# Minibinder variants against an NlpC/P60 family protein

The target was an NlpC/P60 family protein from Gammaproteobacteria, or possibly one domain of it.

Target sequence: MRDKILSEFAQWEGVKYKLGGTSKKGIDCSSLMQEIYHGAFADTLNERLPRTTARQISHGVSAPRADLRPGDLVFFRMTPAERHVGVYIGDSEFIHASTSQGVKISSLQNDYWVKRYTTARRVIV

Starting binder, 63 residues: GLSEEEKREARRLAKAWNDYLDEYGDNEGEGASNEEYQRLERFYKSLKENQPEIYEYILSLGQ

Modelled complex:
């Protein structure tokens, strides 16, 4: 599971963030999750993830923070008005489209991200 | 881009949000449960709509 996710990440690493973006010219956080899941789990998953973070946050089943597993979607509240999503890859790390740095790996041990963490969803059981 | 005054205001707003998170924590995806959070939410929604350059600068701080 982790290796398939990292293989897809390698294809997107460094792509710039663009709200509403769906391509290598720019991608947003929830669209990146659609691309990674499609590439990594097409043989297991019958349908694409929902397009928006708002729909992704209620997709699948709740995953406890203490039991995060590679493939779990992790959600953050960036401001009172803005949610963000990434995919957990183990070792407190997650892949996401950073609004300032593009597609990258970040850490749940980083104070910025851990403060903003809200919930996780498990799509592949 | 943003003036130095606008950047100072953005940093102040980002600090206020961080202070809120330090004191109250996040409600793990629950909606706002208090009046302060609801005021912040309305403020940030307006900021995102009406001053998107400042809003995006706030998002970039600390990432």
């Amino acid at each position: 599971m982790r290796d398939k996710i990292l293989s897809e990440f390698a294809q997107w690493e460094g792509v710039k963030y663009k709200l509403g973006g769906t391509s290598k010219k720019g991608i947003d956080c929830s669209s990146l999750m659609q691309e990674i899941y499609h590439g990594a789990f097409a043989d297991t998953l019958n349908e694409r993830l929902p397009r928006t973070t708002a729909r992704q946050i209620s997709h699948g089943v709740s995953a406890p923070r203490a039991d995060l597993r590679p493939g779990d979607l992790v959600f953050f509240r960036m401001t009172p008005a803005e949610r963000h999503v990434g995919v957990y890859i183990g070792d407190s790390e997650f892949i996401h489209a950073s609004t300032s740095q593009g597609v990258k790996i970040s850490s749940l041990q980083n104070d910025y991200w851990v403060k903003r963490y809200t919930t996780a969803r498990r799509v592949i059981v | 881009g943003l003036s130095e005054e606008e950047k100072r205001e953005a940093r102040r707003l980002a600090k206020a949000w961080n202070d809120y998170l330090d004191e109250y924590g996040d409600n793990e995806g629950e909606g706002a449960s208090n009046e302060e959070y609801q005021r912040l939410e309305r403020f940030y929604k307006s900021l995102k709509e009406n001053q998107p350059e400042i809003y995006e600068y706030i998002l970039s701080l600390g990432q």

The site included a strand-and-loop stretch of the target from Arg77 to Glu82, a loop around Thr99, and a helix carrying Tyr112, Trp113, Lys115 and Arg116. The binder met it with helices 1, 3 and 4 and its last residue. Every structure and outcome here was computed, and none rests on a binding measurement. Each step was made from the current lead, initially the starting binder, and compared with it.

## Step 1: E41D+L59I

E41D+L59I was predicted to destabilize the complex and was dropped. Asp41 in helix 3 still touched target Pro80. In helix 4, Ile59 kept a backbone hydrogen bond to target Tyr112 but lost leucine's packing against Met78, Thr79 and Glu82. Isoleucine branches nearer the backbone and may have fitted less well, though neither swap was tested alone.

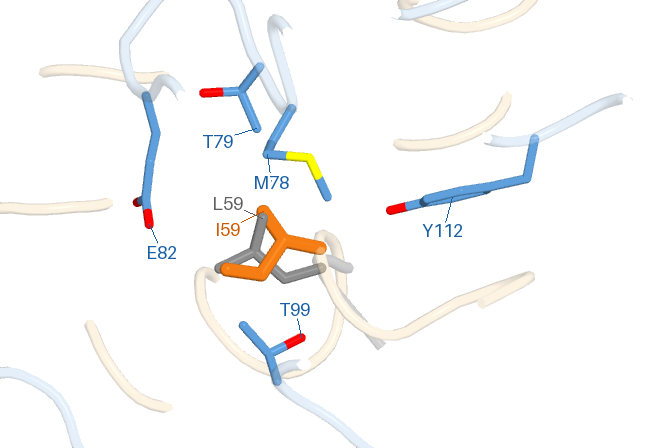
L59I, with the old side chain in gray, the new in orange, and target residues including Met78, Thr79 and Glu82 in blue. In every panel, a dashed line is a polar contact in that particular model; a bond that most other predictions lack is treated as absent in the text.

## Step 2: D26T+Y44F

D26T+Y44F was predicted to stabilize the complex greatly and became the current lead. Loop residue Asp26 had made no lasting contact, whereas Thr26 lay against target Arg116, Tyr117 and Thr118. Phe44 in helix 3 covered target Thr79 and Pro80 as tyrosine had, without the polar hydroxyl. Binder Glu28 also gained a salt bridge to target Arg77. Either swap could have helped by offering a less polar packing surface.

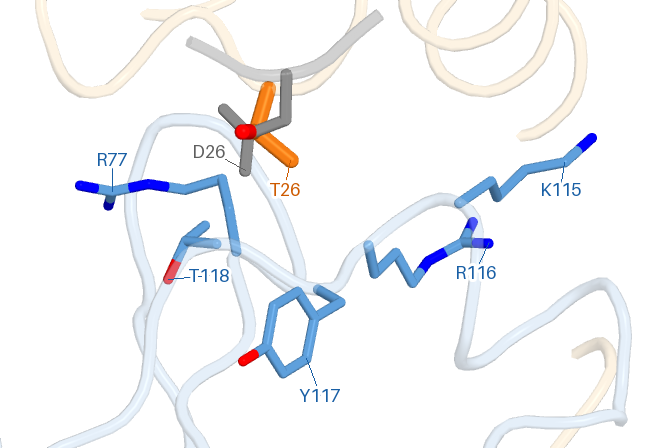
D26T beside target Arg116, Tyr117 and Thr118.

## Step 3: E49K

E49K left predicted stability about the same and was not kept. Neither side chain at this helix 3 position engaged the target, which probably explains why reversing the charge mattered little.

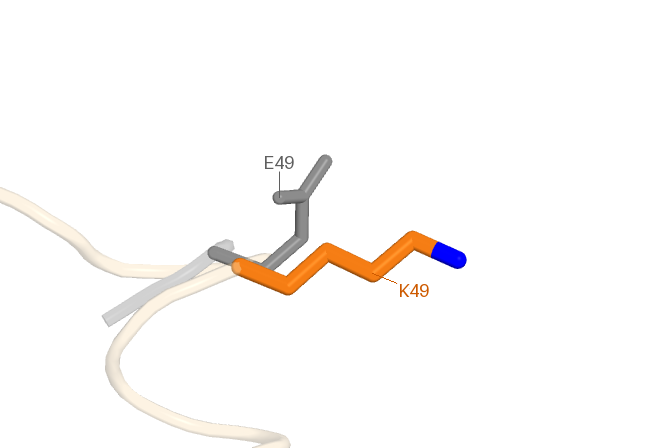
E49K, with no target residue close enough to show.

## Step 4: E41Q+F44H

A large destabilization was predicted for E41Q+F44H, so the lead stood. The binder shifted on the target, and both helix 3 positions lost their packing against target Pro80, with His44 retaining only Thr79. Histidine, smaller and more polar than phenylalanine, may have suited this patch poorly, but Gln41 could have contributed.

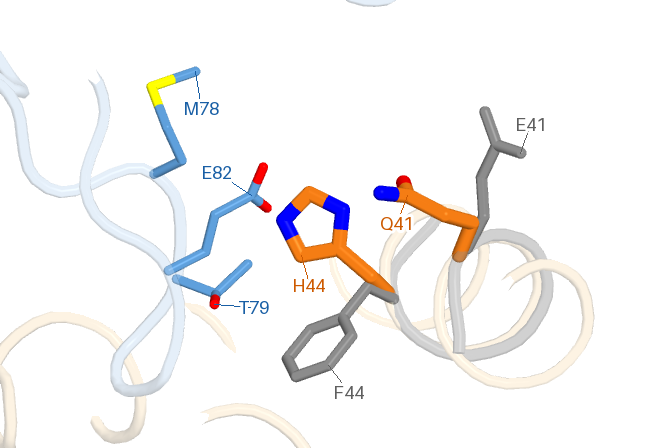
F44H and E41Q near target Met78, Thr79 and Glu82, with the old binder overlaid on the new pose.

## Step 5: K45M

K45M made no appreciable difference to the modelled complex and was set aside. Lysine and methionine both rested against target Ala81 from helix 3, suggesting that this contact needed no charge.

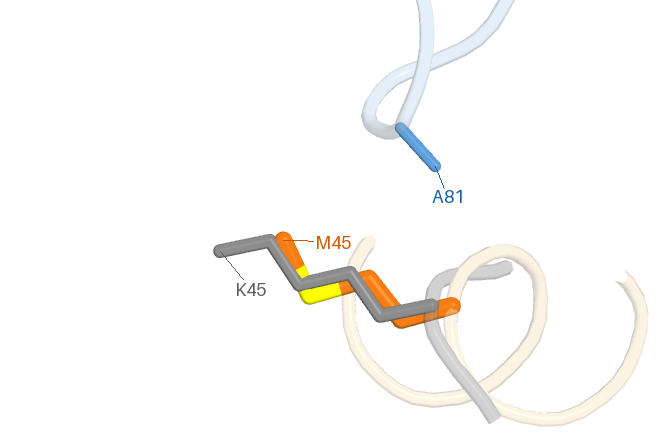
K45M next to target Ala81.

## Step 6: F44Q

F44Q was predicted to destabilize the complex severely and was rejected. Gln44 still reached target Thr79 and Pro80, but binder Lys45 and Lys48 lost their contacts with target Ala81. This single swap suggested that a flexible, polar amide was a poor substitute for a flat, nonpolar ring against proline.

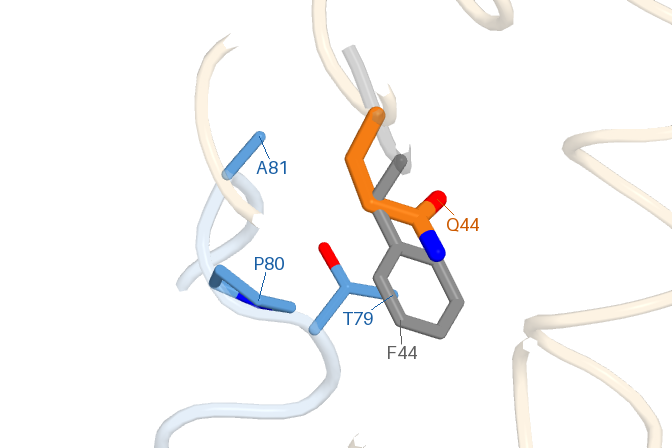
F44Q facing target Thr79, Pro80 and Ala81.

## Step 7: T26V

With T26V, predicted stability hardly moved, and threonine stayed. Val26 packed against target Arg116 and Thr118, exchanging Tyr117 for Arg77. Valine resembles threonine in shape, so a compact branched side chain seemed to matter more than the hydroxyl.

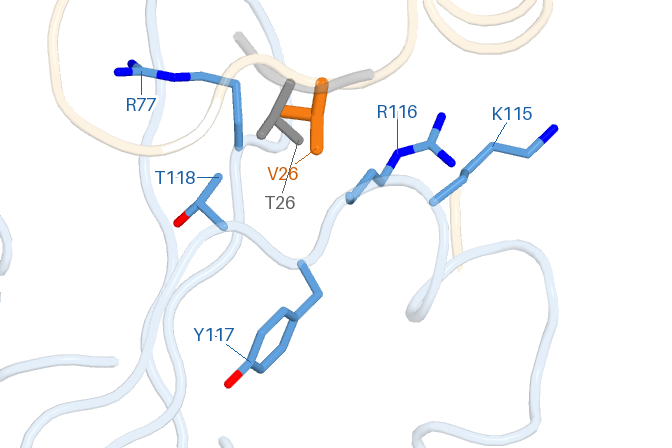
T26V among target Arg77, Arg116, Tyr117 and Thr118.

## Step 8: L21A+G62S

L21A+G62S strongly destabilized the predicted complex and was discarded. Leu21 in helix 1 had spanned target Lys115 and Arg116, while alanine reached only Lys115. Near the binder's end, Ser62 merely grazed target Tyr112, as glycine had. Reduced packing along the long basic side chains was a plausible cause, although replacing a flexible glycine may also have cost something.

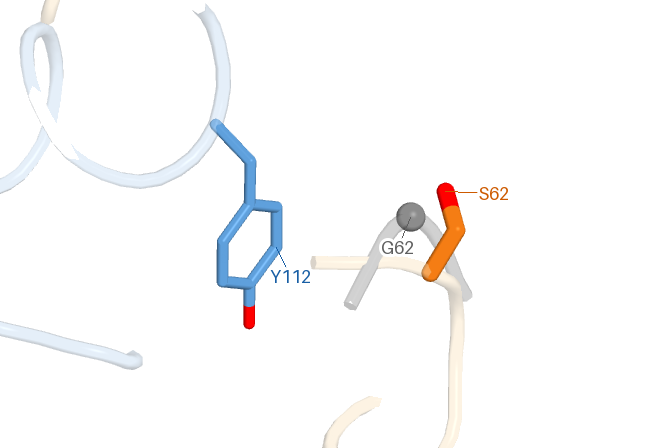
G62S near target Tyr112.

## Step 9: N18D+E28D

N18D+E28D was predicted to be roughly neutral and was not adopted. In helix 1, Asn18's hydrogen bond to target Arg116 became salt bridges from Asp18 to Lys115 and Arg116. In helix 2, the shorter Asp28 lost the salt bridge to target Arg77. The effects may have cancelled, or both may have been small.

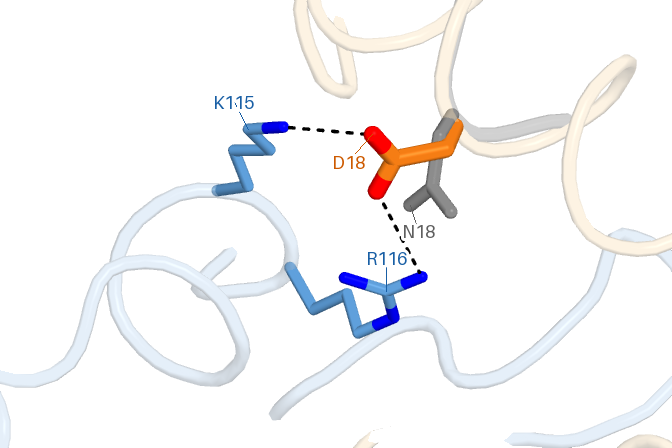
N18D beside target Lys115 and Arg116.

## Step 10: L21V+K48M

The prediction for L21V+K48M was a less stable complex, leaving the lead unchanged. Val21, though shorter, still met target Lys115 and Arg116. Met48 in helix 3 offered only packing where lysine had made a salt bridge to target Glu82 and a hydrogen bond to the Ala81 backbone. Either the lost charge or the smaller residue at 21 could have been responsible.

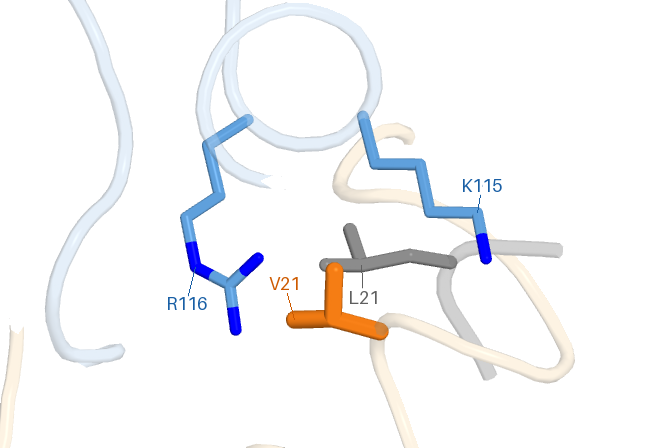
L21V against target Lys115 and Arg116.

## Step 11: Y37Q+K48R

Y37Q+K48R had little predicted effect and was not carried forward. Arg48 reproduced lysine's bonds to target Ala81 and Glu82, consistent with either positive residue serving. Gln37 in helix 3 gave up tyrosine's contact with target Pro80, while binder Leu40 gained one, perhaps compensating.

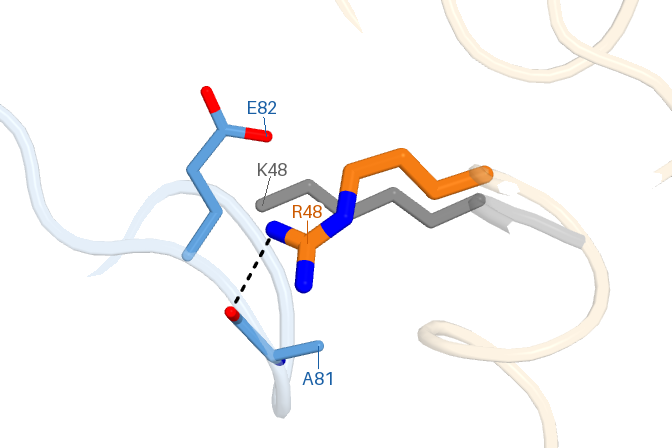
K48R with target Ala81 and Glu82.

## Step 12: E49A

Computed stability was essentially unchanged by E49A, so glutamate remained. Like glutamate and lysine, alanine at this binder position formed no persistent contact with the target.

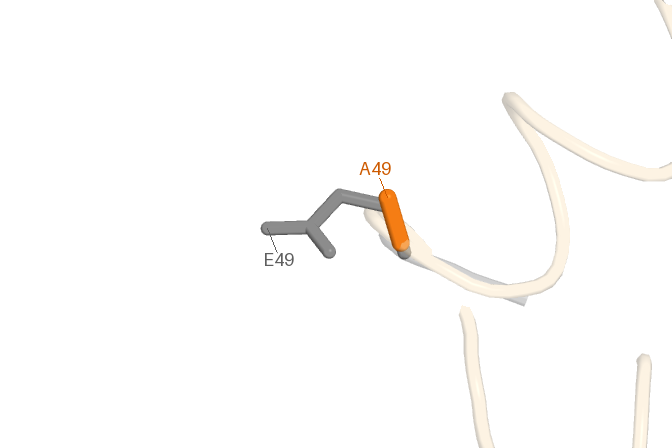
E49A, with no target residue in drawing range.

## Step 13: E28Q+E41A

E28Q+E41A came out about level with the lead in predicted stability and was passed over. Gln28 lost the salt bridge to target Arg77, while Ala41 still touched target Pro80. Neither binder charge appeared essential.

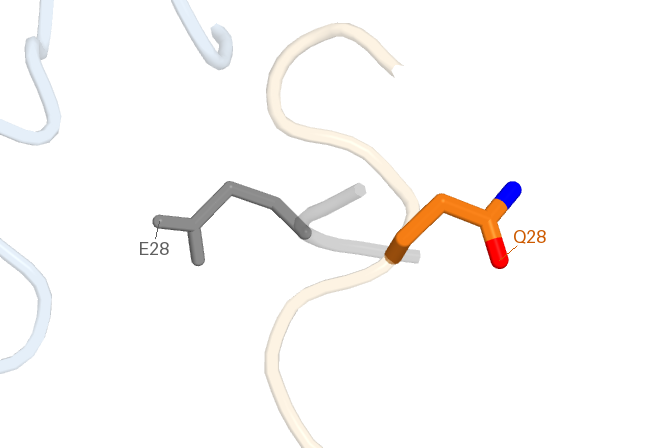
E28Q, with the old binder overlaid on the new pose and no target residue near enough to draw.

## Step 14: G29E

G29E was predicted to stabilize the complex and joined the current lead. Position 29 had no steady contact with the target before or after, so contacts did not explain the gain. Glutamate favors helices more than glycine does and may have steadied helix 2.

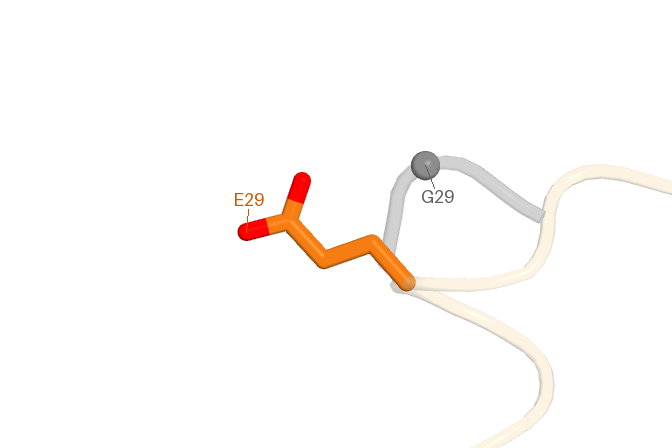
G29E, with no target residue close enough to appear.

## Step 15: G31M+F43I

G31M+F43I stabilized the modelled complex, and both swaps were carried forward. Met31 in helix 2 just brushed target Arg77, where glycine had made no lasting contact, and position 43 in helix 3 stayed off the interface. These contacts explained little; a firmer helix or altered packing within the binder may have helped.

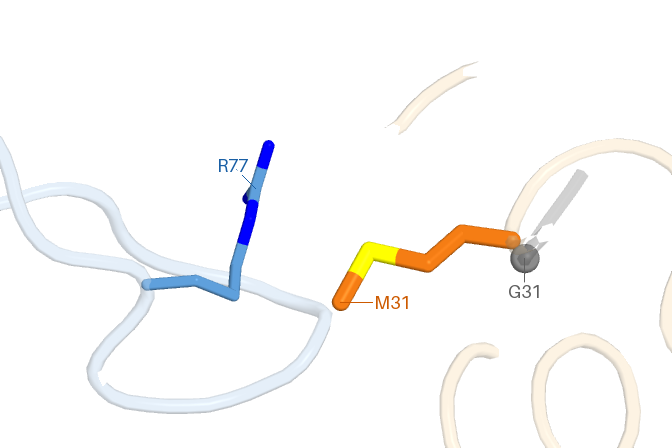
G31M near target Arg77.

## Step 16: Y55F+Q63A

Y55F+Q63A was predicted to destabilize the complex and was dropped. Lacking the hydroxyl, Phe55 in helix 4 lost hydrogen bonds to target Thr79 and Glu82. Terminal Ala63 still lay against target Tyr112 and Trp113, but a backbone bond to Ser98 replaced glutamine's hydrogen bonds to Ser98 and Thr99. Either polar loss could account for the result.

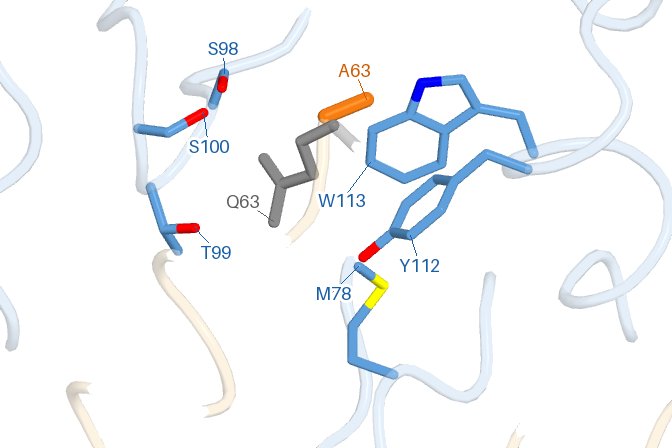
Q63A among target Ser98, Thr99, Tyr112 and Trp113.

## Step 17: F44W+G62F

F44W+G62F lowered the predicted stability of the complex and was not retained. Phe62 added packing against target Met78 and Thr79 and a backbone hydrogen bond to Ser100. Trp44 stayed on target Thr79 and Pro80, but binder Glu41 lost Pro80 and binder Lys48 lost its bond to Ala81. The added bulk of either ring may have disturbed neighboring contacts.

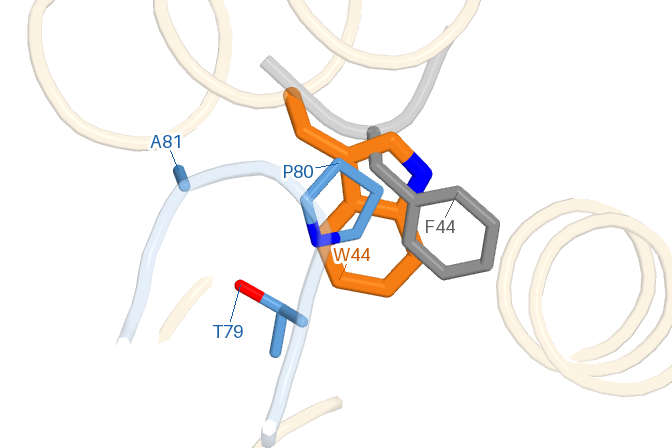
F44W over target Thr79, Pro80 and Ala81.

## Step 18: D22Y+F44H

For D22Y+F44H, the prediction was a large destabilization, and the lead held. Tyr22 in helix 1 lost aspartate's salt bridge to target Lys115. His44 kept target Thr79 and Pro80, but binder Lys45 and Lys48 lost Ala81, as with F44Q. A polar residue at 44 again looked unfavorable, though the missing salt bridge may have shared the cost.

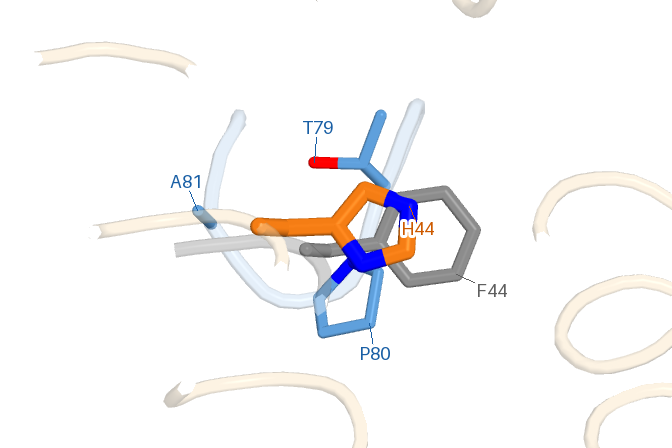
F44H beside target Thr79, Pro80 and Ala81.

## Final design: D26T+G29E+G31M+F43I+Y44F

The best design was the lead from step 15. It was predicted to form a far more stable complex than the starting binder, with a confidently modelled interface.

Final sequence: GLSEEEKREARRLAKAWNDYLDEYGTNEEEMASNEEYQRLERIFKSLKENQPEIYEYILSLGQ

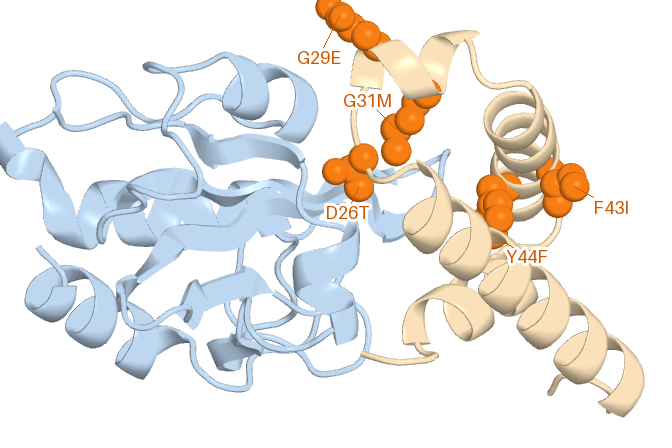
The whole final complex, with the target in pale blue, the binder in pale orange, and side chains that differ from the start as orange spheres.

## What this target wants from a binder

The predictions favored nonpolar packing on target Thr79 and Pro80, with phenylalanine at binder position 44. Binder Trp17 covered target Arg77 through Pro80 but was never varied. Around target Lys115 to Thr118, the favored designs had leucine at binder position 21 and threonine or valine at 26.

Polar contacts completed the modelled interface: binder Lys48 or Arg48 with target Glu82, Tyr55 with target Thr79 and Glu82, Gln63 with target Ser98 and Thr99, and Asp22 with target Lys115. Support for these, and for binder Leu21 and Leu59, came only from paired swaps. Within the binder, the predictions favored Glu29 over glycine, and Met31 together with Ile43, while positions 28, 45 and 49 tolerated changes in charge.

The predictions argued most strongly against glutamine or histidine at 44. More tentatively, they disfavored shrinking Leu21, adding bulk at 44 and 62 together, and removing the binder's polar partners for target Glu82 and the Ser98–Thr99 loop.